The target is an anti-sigma-factor antagonist from Gammaproteobacteria.

Target sequence: MTIKISGRFDFSKHQDFINAYKAYPKGEMGFVVDLAEAEYMDSSAMGMLLQLREHSSKVKDSVVLANGNDAINEILKIANFGKLFLIK

Starting nanobody, numbered sequentially along the chain: QVQLQESGGGLVQAGGSLTLSCAVSGLIPDIVATGWFRQAPGKEREFVAAIKSSDGSTYYTDSVKGRFTISRDNAKNTVFLQMNSLKPEDTAVYYCAARSVEIDVPPSVPELYAYWGQGTQVTVSS

All structures and binding outcomes here are computer predictions, not measurements.

Problem: Round 1 makes S100W/D104W in the binder's CDR3. The starting design, which serves as the reference, has no reliable placement on the target, so Ser100 and Asp104 have no known partners. Would these edits be expected to raise or lower binding?

Solution: Lower it, most likely. Tryptophans offer broad nonpolar surfaces, but the binder still finds no settled position, leaving no contacts to explain the decline. The reference stays.

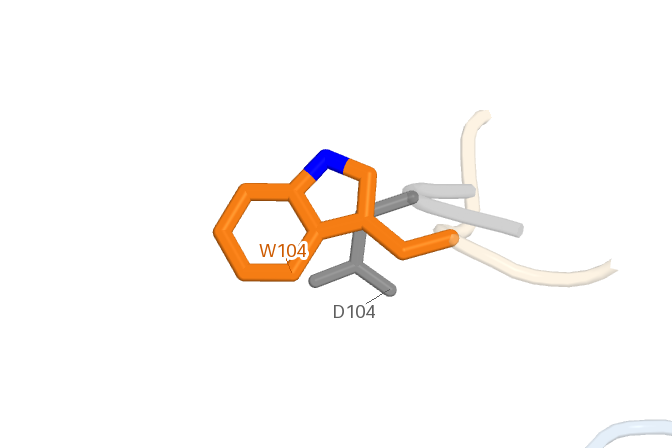
D104W, with the old binder laid onto the new pose, the old side chain gray and the new one orange; target residues, blue in close-ups, are too distant to be drawn here. Here and below, any dashes link polar atoms that lie close in one sampled model; some don't hold up in repeat predictions, and the text doesn't count them.

Problem: Round 2 tries R99E/D104S, reversing one CDR3 charge and removing another. Neither Arg99 nor Asp104 can be assigned a contact. Is the pair likely to make the binder stickier?

Solution: No, it is predicted to be less sticky, and is set aside. The binding geometry remains uncertain, and neither edit can be blamed individually.

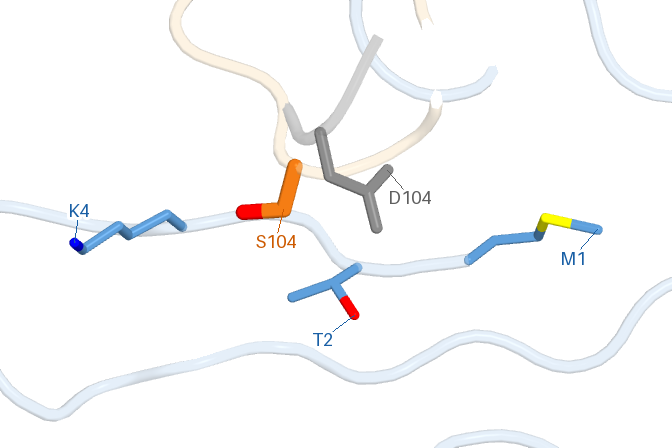
D104S near target Met1, Thr2 and Lys4.

Problem: Round 3 brings Y113D, trading CDR3's Tyr113, whose contacts are unknown, for a small acid. Would dropping it from the panel mean missing a better binder?

Solution: No, drop it; predicted binding declines. Losing the aromatic ring might disturb the loop, but without a trustworthy model of the complex that is a guess.

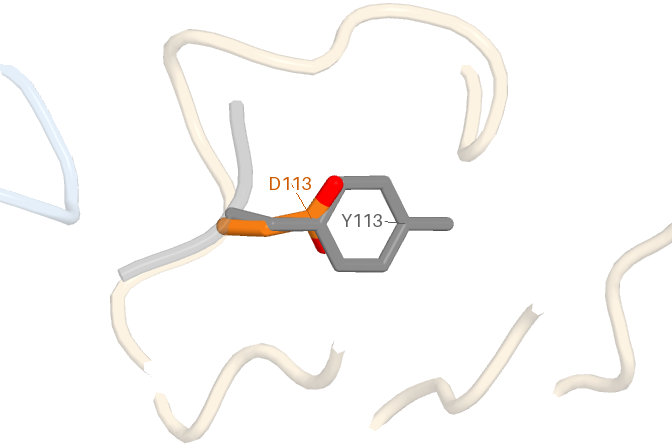
Y113D, with the old binder laid onto the new pose and no target residue close enough to draw.

Problem: Round 4 uses V105I to add a carbon to CDR3's Val105, which has no established partner. Relative to the reference, should binding rise or fall?

Solution: Neither; predicted binding is about the same. The binder's position is still unresolved, and the starting design remains the reference.

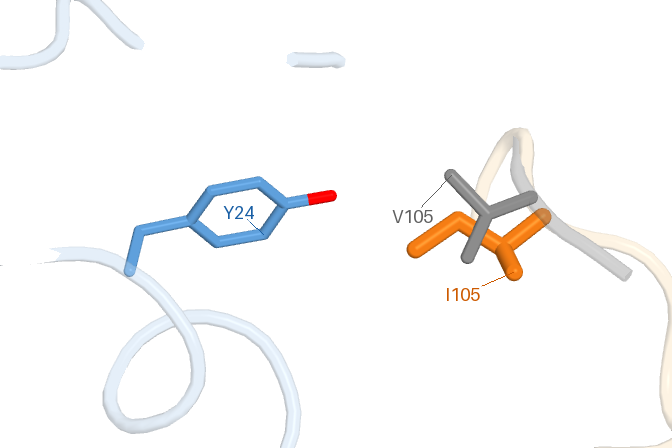
V105I beside target Tyr24.

Problem: Round 5 combines V101I/L112Q in CDR3, where neither Val101 nor Leu112 can be placed against the target. Is the binder likely to become stickier?

Solution: Yes, it is predicted to be stickier, and a credible complex emerges. Ile101 rests against target Ile5, Lys13, Asp16 and Phe17, while Gln112 hydrogen-bonds to the backbone of target Ala20. A larger nonpolar group may fill the space between the target's strand and helix, and glutamine's amide makes a bond that leucine's side chain cannot. The credit is shared, and both edits enter the reference.

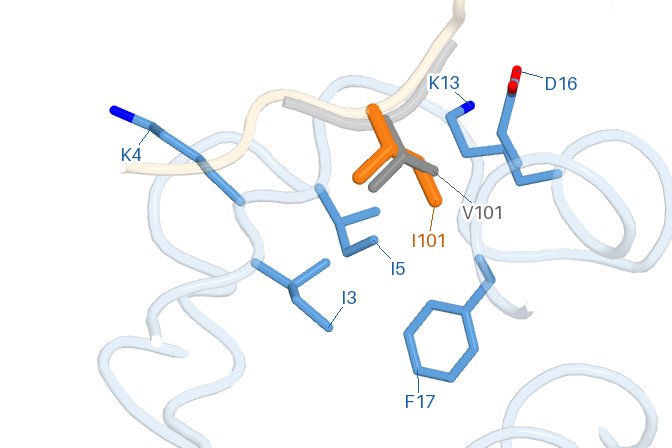
V101I among target Ile3, Lys4, Ile5, Lys13, Asp16 and Phe17.

Problem: Round 6 makes D30G in CDR1, where Asp30 forms a salt bridge with target Lys13. Would skipping this edit mean missing a better binder?

Solution: No, it is predicted to bind about the same. Gly30 has no lasting contact, so the bridge seems to contribute little, perhaps because water competes for the charges. The reference keeps Asp30.

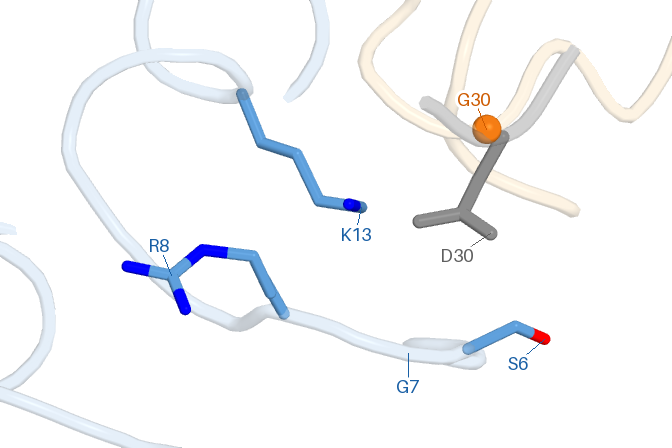
D30G near target Ser6, Gly7, Arg8 and Lys13.

Problem: Round 7 tests E102I. The binder's Glu102 makes a backbone-to-backbone hydrogen bond with Lys4, on a target strand. Would binding be expected to go up or down?

Solution: Down, most likely, and the binder loses its defined position. Isoleucine could in principle make the same backbone bond, which suggests that the side chain matters: an acid may suit the neighboring lysine better than a branched hydrocarbon. Glu102 stays.

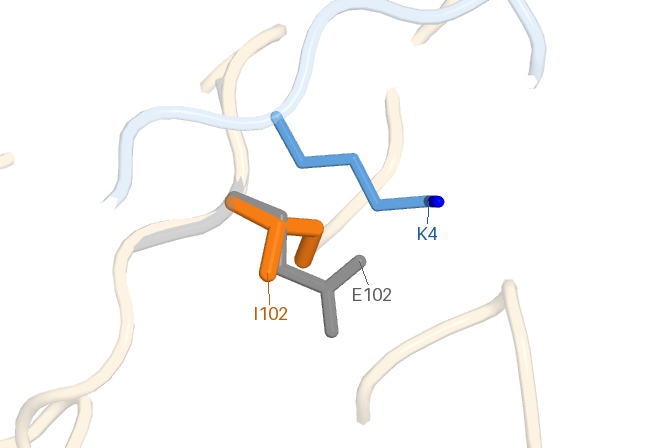
E102I beside target Lys4.

Problem: Round 8 applies D104S alone. The binder's Asp104 lies against target Met1 and Thr2, pairs backbones with Thr2, and uses its side chain to hydrogen-bond with that residue's backbone and side chain. Is serine likely to be stickier?

Solution: Yes, predicted binding improves, and Ser104 joins the reference. It stays against Thr2 and keeps the bonds to its backbone, though the bond to its side chain and the Met1 contact go. The binder's Ile101 also leaves target Phe17. A small neutral hydroxyl may serve this strand edge without the cost of stripping water from a charge. The same edit fared worse in round 2, but with R99E and on a different background.

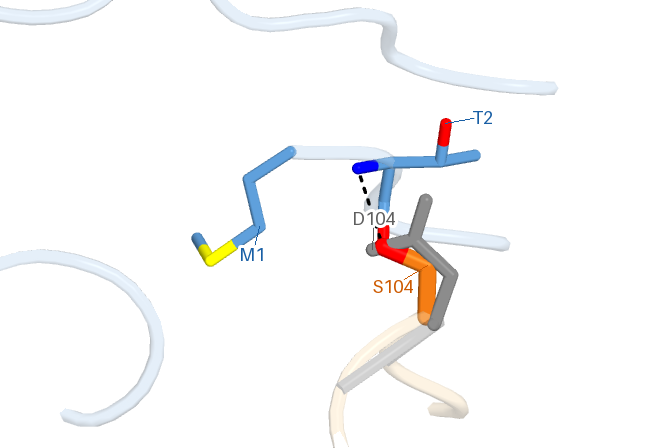
D104S beside target Met1 and Thr2.

Problem: Round 9 makes S104V, replacing the serine that touches target Thr2 and hydrogen-bonds to its backbone. Would leaving it off the panel mean missing a better binder?

Solution: No, leave it off; predicted binding falls sharply, and the complex is no longer well defined. Valine lacks the side-chain oxygen with which both aspartate and serine reach the target's backbone, and its branch may crowd the strand. Ser104 is retained.

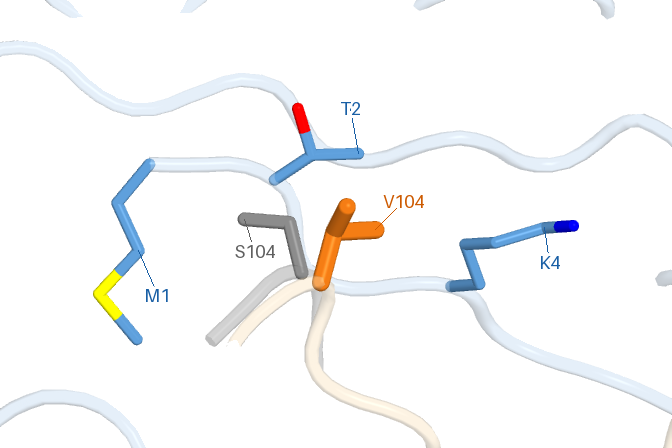
S104V near target Met1, Thr2 and Lys4.

Problem: Round 10 pairs I101L/Q112V. The binder's Ile101 now touches target Lys13 and Asp16, and its Gln112 bonds to the backbone of target Ala20. Should these edits raise or lower binding?

Solution: Lower it greatly, the prediction says, with no dependable placement remaining. Valine cannot replace the amide's hydrogen bond, and leucine branches differently from isoleucine. Either could be responsible, and neither is kept.

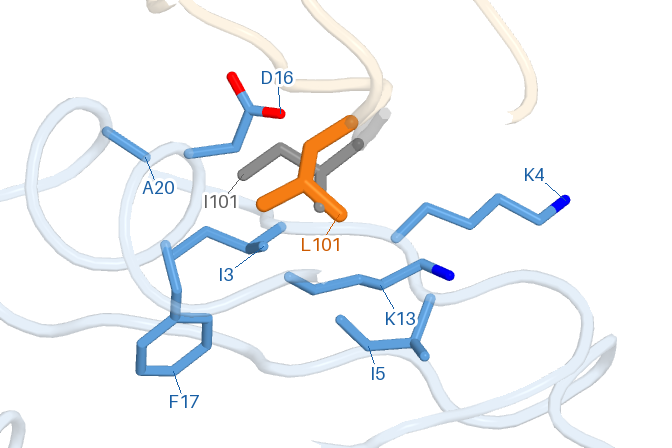
I101L among target Ile3, Lys4, Ile5, Lys13, Asp16, Phe17 and Ala20.

Problem: Round 11 tries I103L, moving a branch on CDR3's Ile103, which sits against target Met1 and Ala20. Is this likely to make the binder stickier?

Solution: Yes, it is predicted to be far stickier. Leu103 keeps target Ala20 and reaches Ile3, while the binder's Val105 takes over Met1. Branching farther from the backbone probably fits the nonpolar patch between strand and helix better. This becomes the reference.

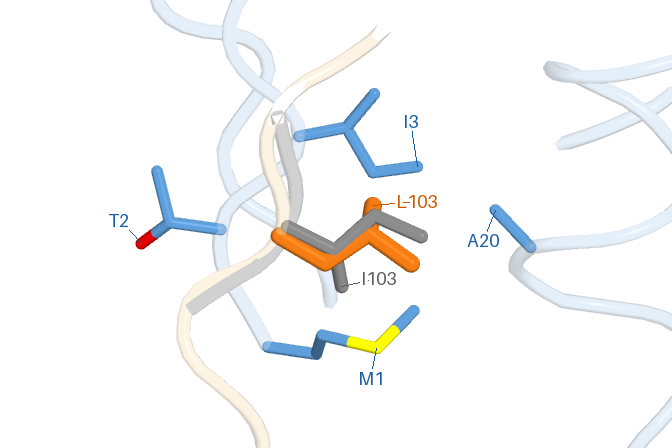
I103L among target Met1, Thr2, Ile3 and Ala20.

Problem: Round 12 offers R99K/V105A. The binder's Arg99 only grazes target Asp16, and its Val105 leans on target Met1. Would discarding the pair mean missing a better binder?

Solution: No, discard it; predicted binding is much weaker. Lys99 still skims Asp16, but Ala105 hardly reaches Met1. The binder's Gln112 loses its bond to target Ala20, although its Ile101 gains target Ile5 and Phe17. The loop may have shifted unfavorably, through either edit or both.

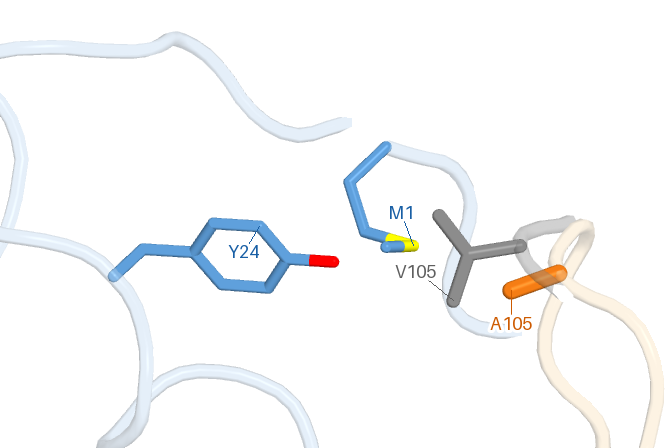
V105A near target Met1 and Tyr24.

Problem: Round 13 makes L103M, putting an unbranched chain in place of the leucine that contacts target Ile3 and Ala20. Would binding be expected to rise or fall?

Solution: Fall, most likely, and steeply. Met103 touches target Met1 and Ala20, as isoleucine did, and misses Ile3. The binder's Val105 loses Met1, and Ile101's renewed contact with target Ile5 and Phe17 does not compensate. Of the residues tried here, only leucine reaches Ile3, which may explain its advantage. It stays.

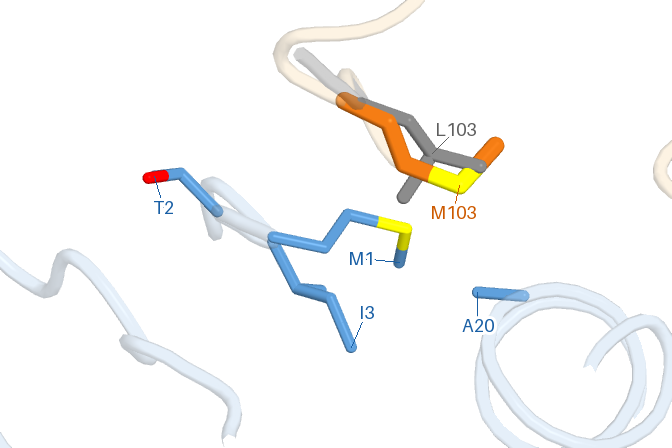
L103M among target Met1, Thr2, Ile3 and Ala20.

Problem: Round 14 tests V105T, a polar substitute of similar shape for the valine resting on target Met1. Is it likely to be stickier?

Solution: No, predicted binding is about unchanged. Thr105 only brushes target Met1 and Tyr24, but the binder's Leu103 picks up Met1, possibly offsetting the loss. Val105 stays in the reference.

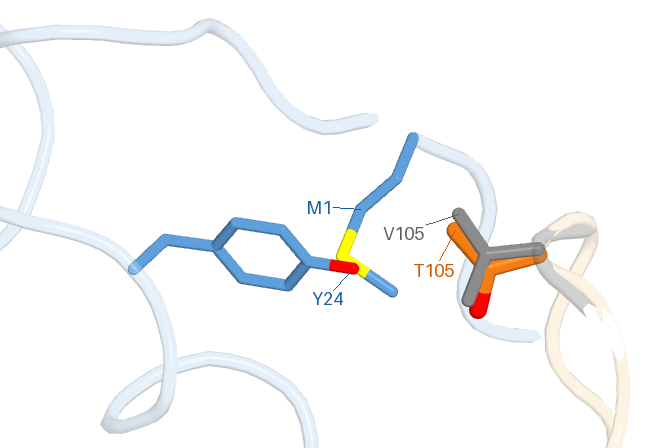
V105T near target Met1 and Tyr24.

Problem: Round 15 enlarges two nonpolar residues with A33L/V109I. Neither Ala33 in CDR1 nor Val109 in CDR3 touches the target consistently. Would dropping these edits mean missing a better binder?

Solution: Yes, keep them; predicted binding is better, and both enter the reference. Leu33 remains off the target, Ile109 just grazes target Tyr24, and the binder's Glu102 now nestles against target Lys4. These small changes hardly explain the gain. The added bulk may brace CDR3, but the edits' effects cannot be separated.

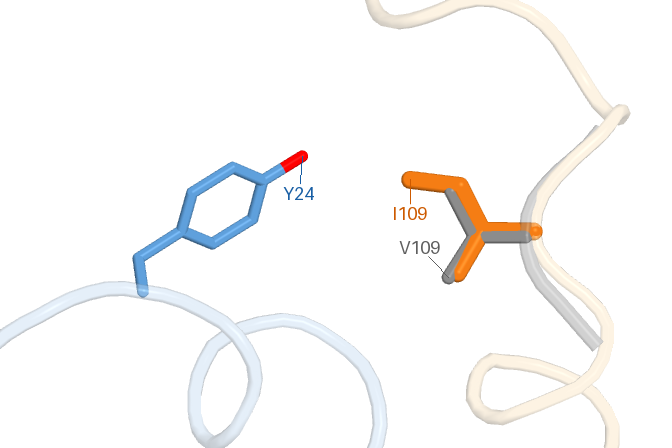
V109I beside target Tyr24.

Problem: Round 16 makes P29Q/Y115S. Pro29 in CDR1 sits against target Ser12, and Tyr115 in CDR3 lightly touches target Ser12 and Asp16. Should binding be expected to rise or fall?

Solution: Neither; it would likely stay about the same. Gln29 and Ser115 hold no persistent contacts, suggesting that the lost ones were peripheral. The reference is unchanged.

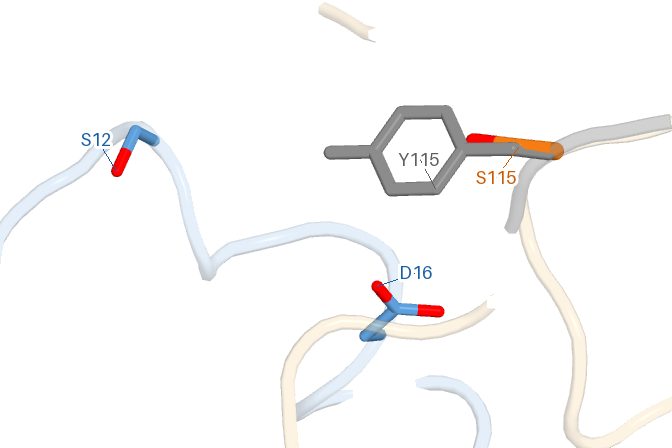
Y115S near target Ser12 and Asp16.

The best design overall comes from round 15 and carries A33L/V101I/I103L/D104S/V109I/L112Q. It is predicted to bind far better than the start, through a confidently modelled interface.

Final sequence: QVQLQESGGGLVQAGGSLTLSCAVSGLIPDIVLTGWFRQAPGKEREFVAAIKSSDGSTYYTDSVKGRFTISRDNAKNTVFLQMNSLKPEDTAVYYCAARSIELSVPPSIPEQYAYWGQGTQVTVSS

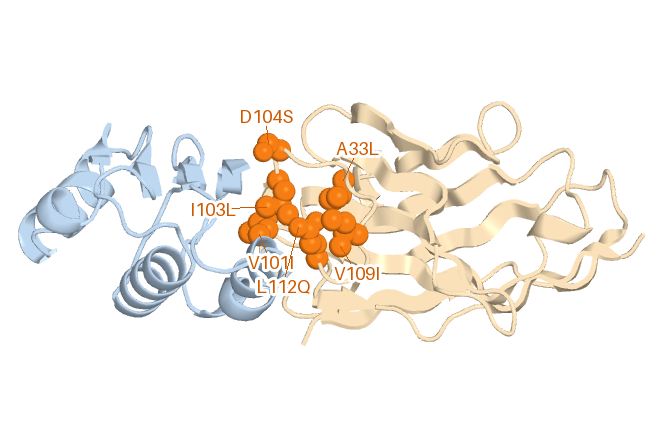
The whole final complex, with the target pale blue, the binder pale orange and side chains that differ from the start as orange spheres.

The predictions favor a CDR3 that pairs with the target's first strand while gripping the adjacent helix. Along the strand, binder positions 102 and 104 make backbone bonds to target Lys4 and Thr2. Glutamate is favored at 102, and a small, neutral hydrogen-bonding serine at 104. Between them, position 103 prefers leucine, which reaches target Ile3 and Ala20. Valine at 105 covers target Met1, though threonine is tolerated.

On the helix side, the binder's Ser100 and Ala114 hydrogen-bond to target Asp16, and its Ile101 lies against that residue. Its Gln112 bonds to target Tyr24 and the backbone of Ala20. Nonpolar Ile101 with polar Gln112 is favored as a pair, as is Leu33 with Ile109. The binder's contacts from Pro29, Asp30 and Tyr115 appear dispensable.

The predictions argue against isoleucine at 102, valine at 104, methionine or a return to isoleucine at 103, and the combinations I101L/Q112V and R99K/V105A. Precise shape and polar partners for the target's backbone appear to count for more than simply adding contacts.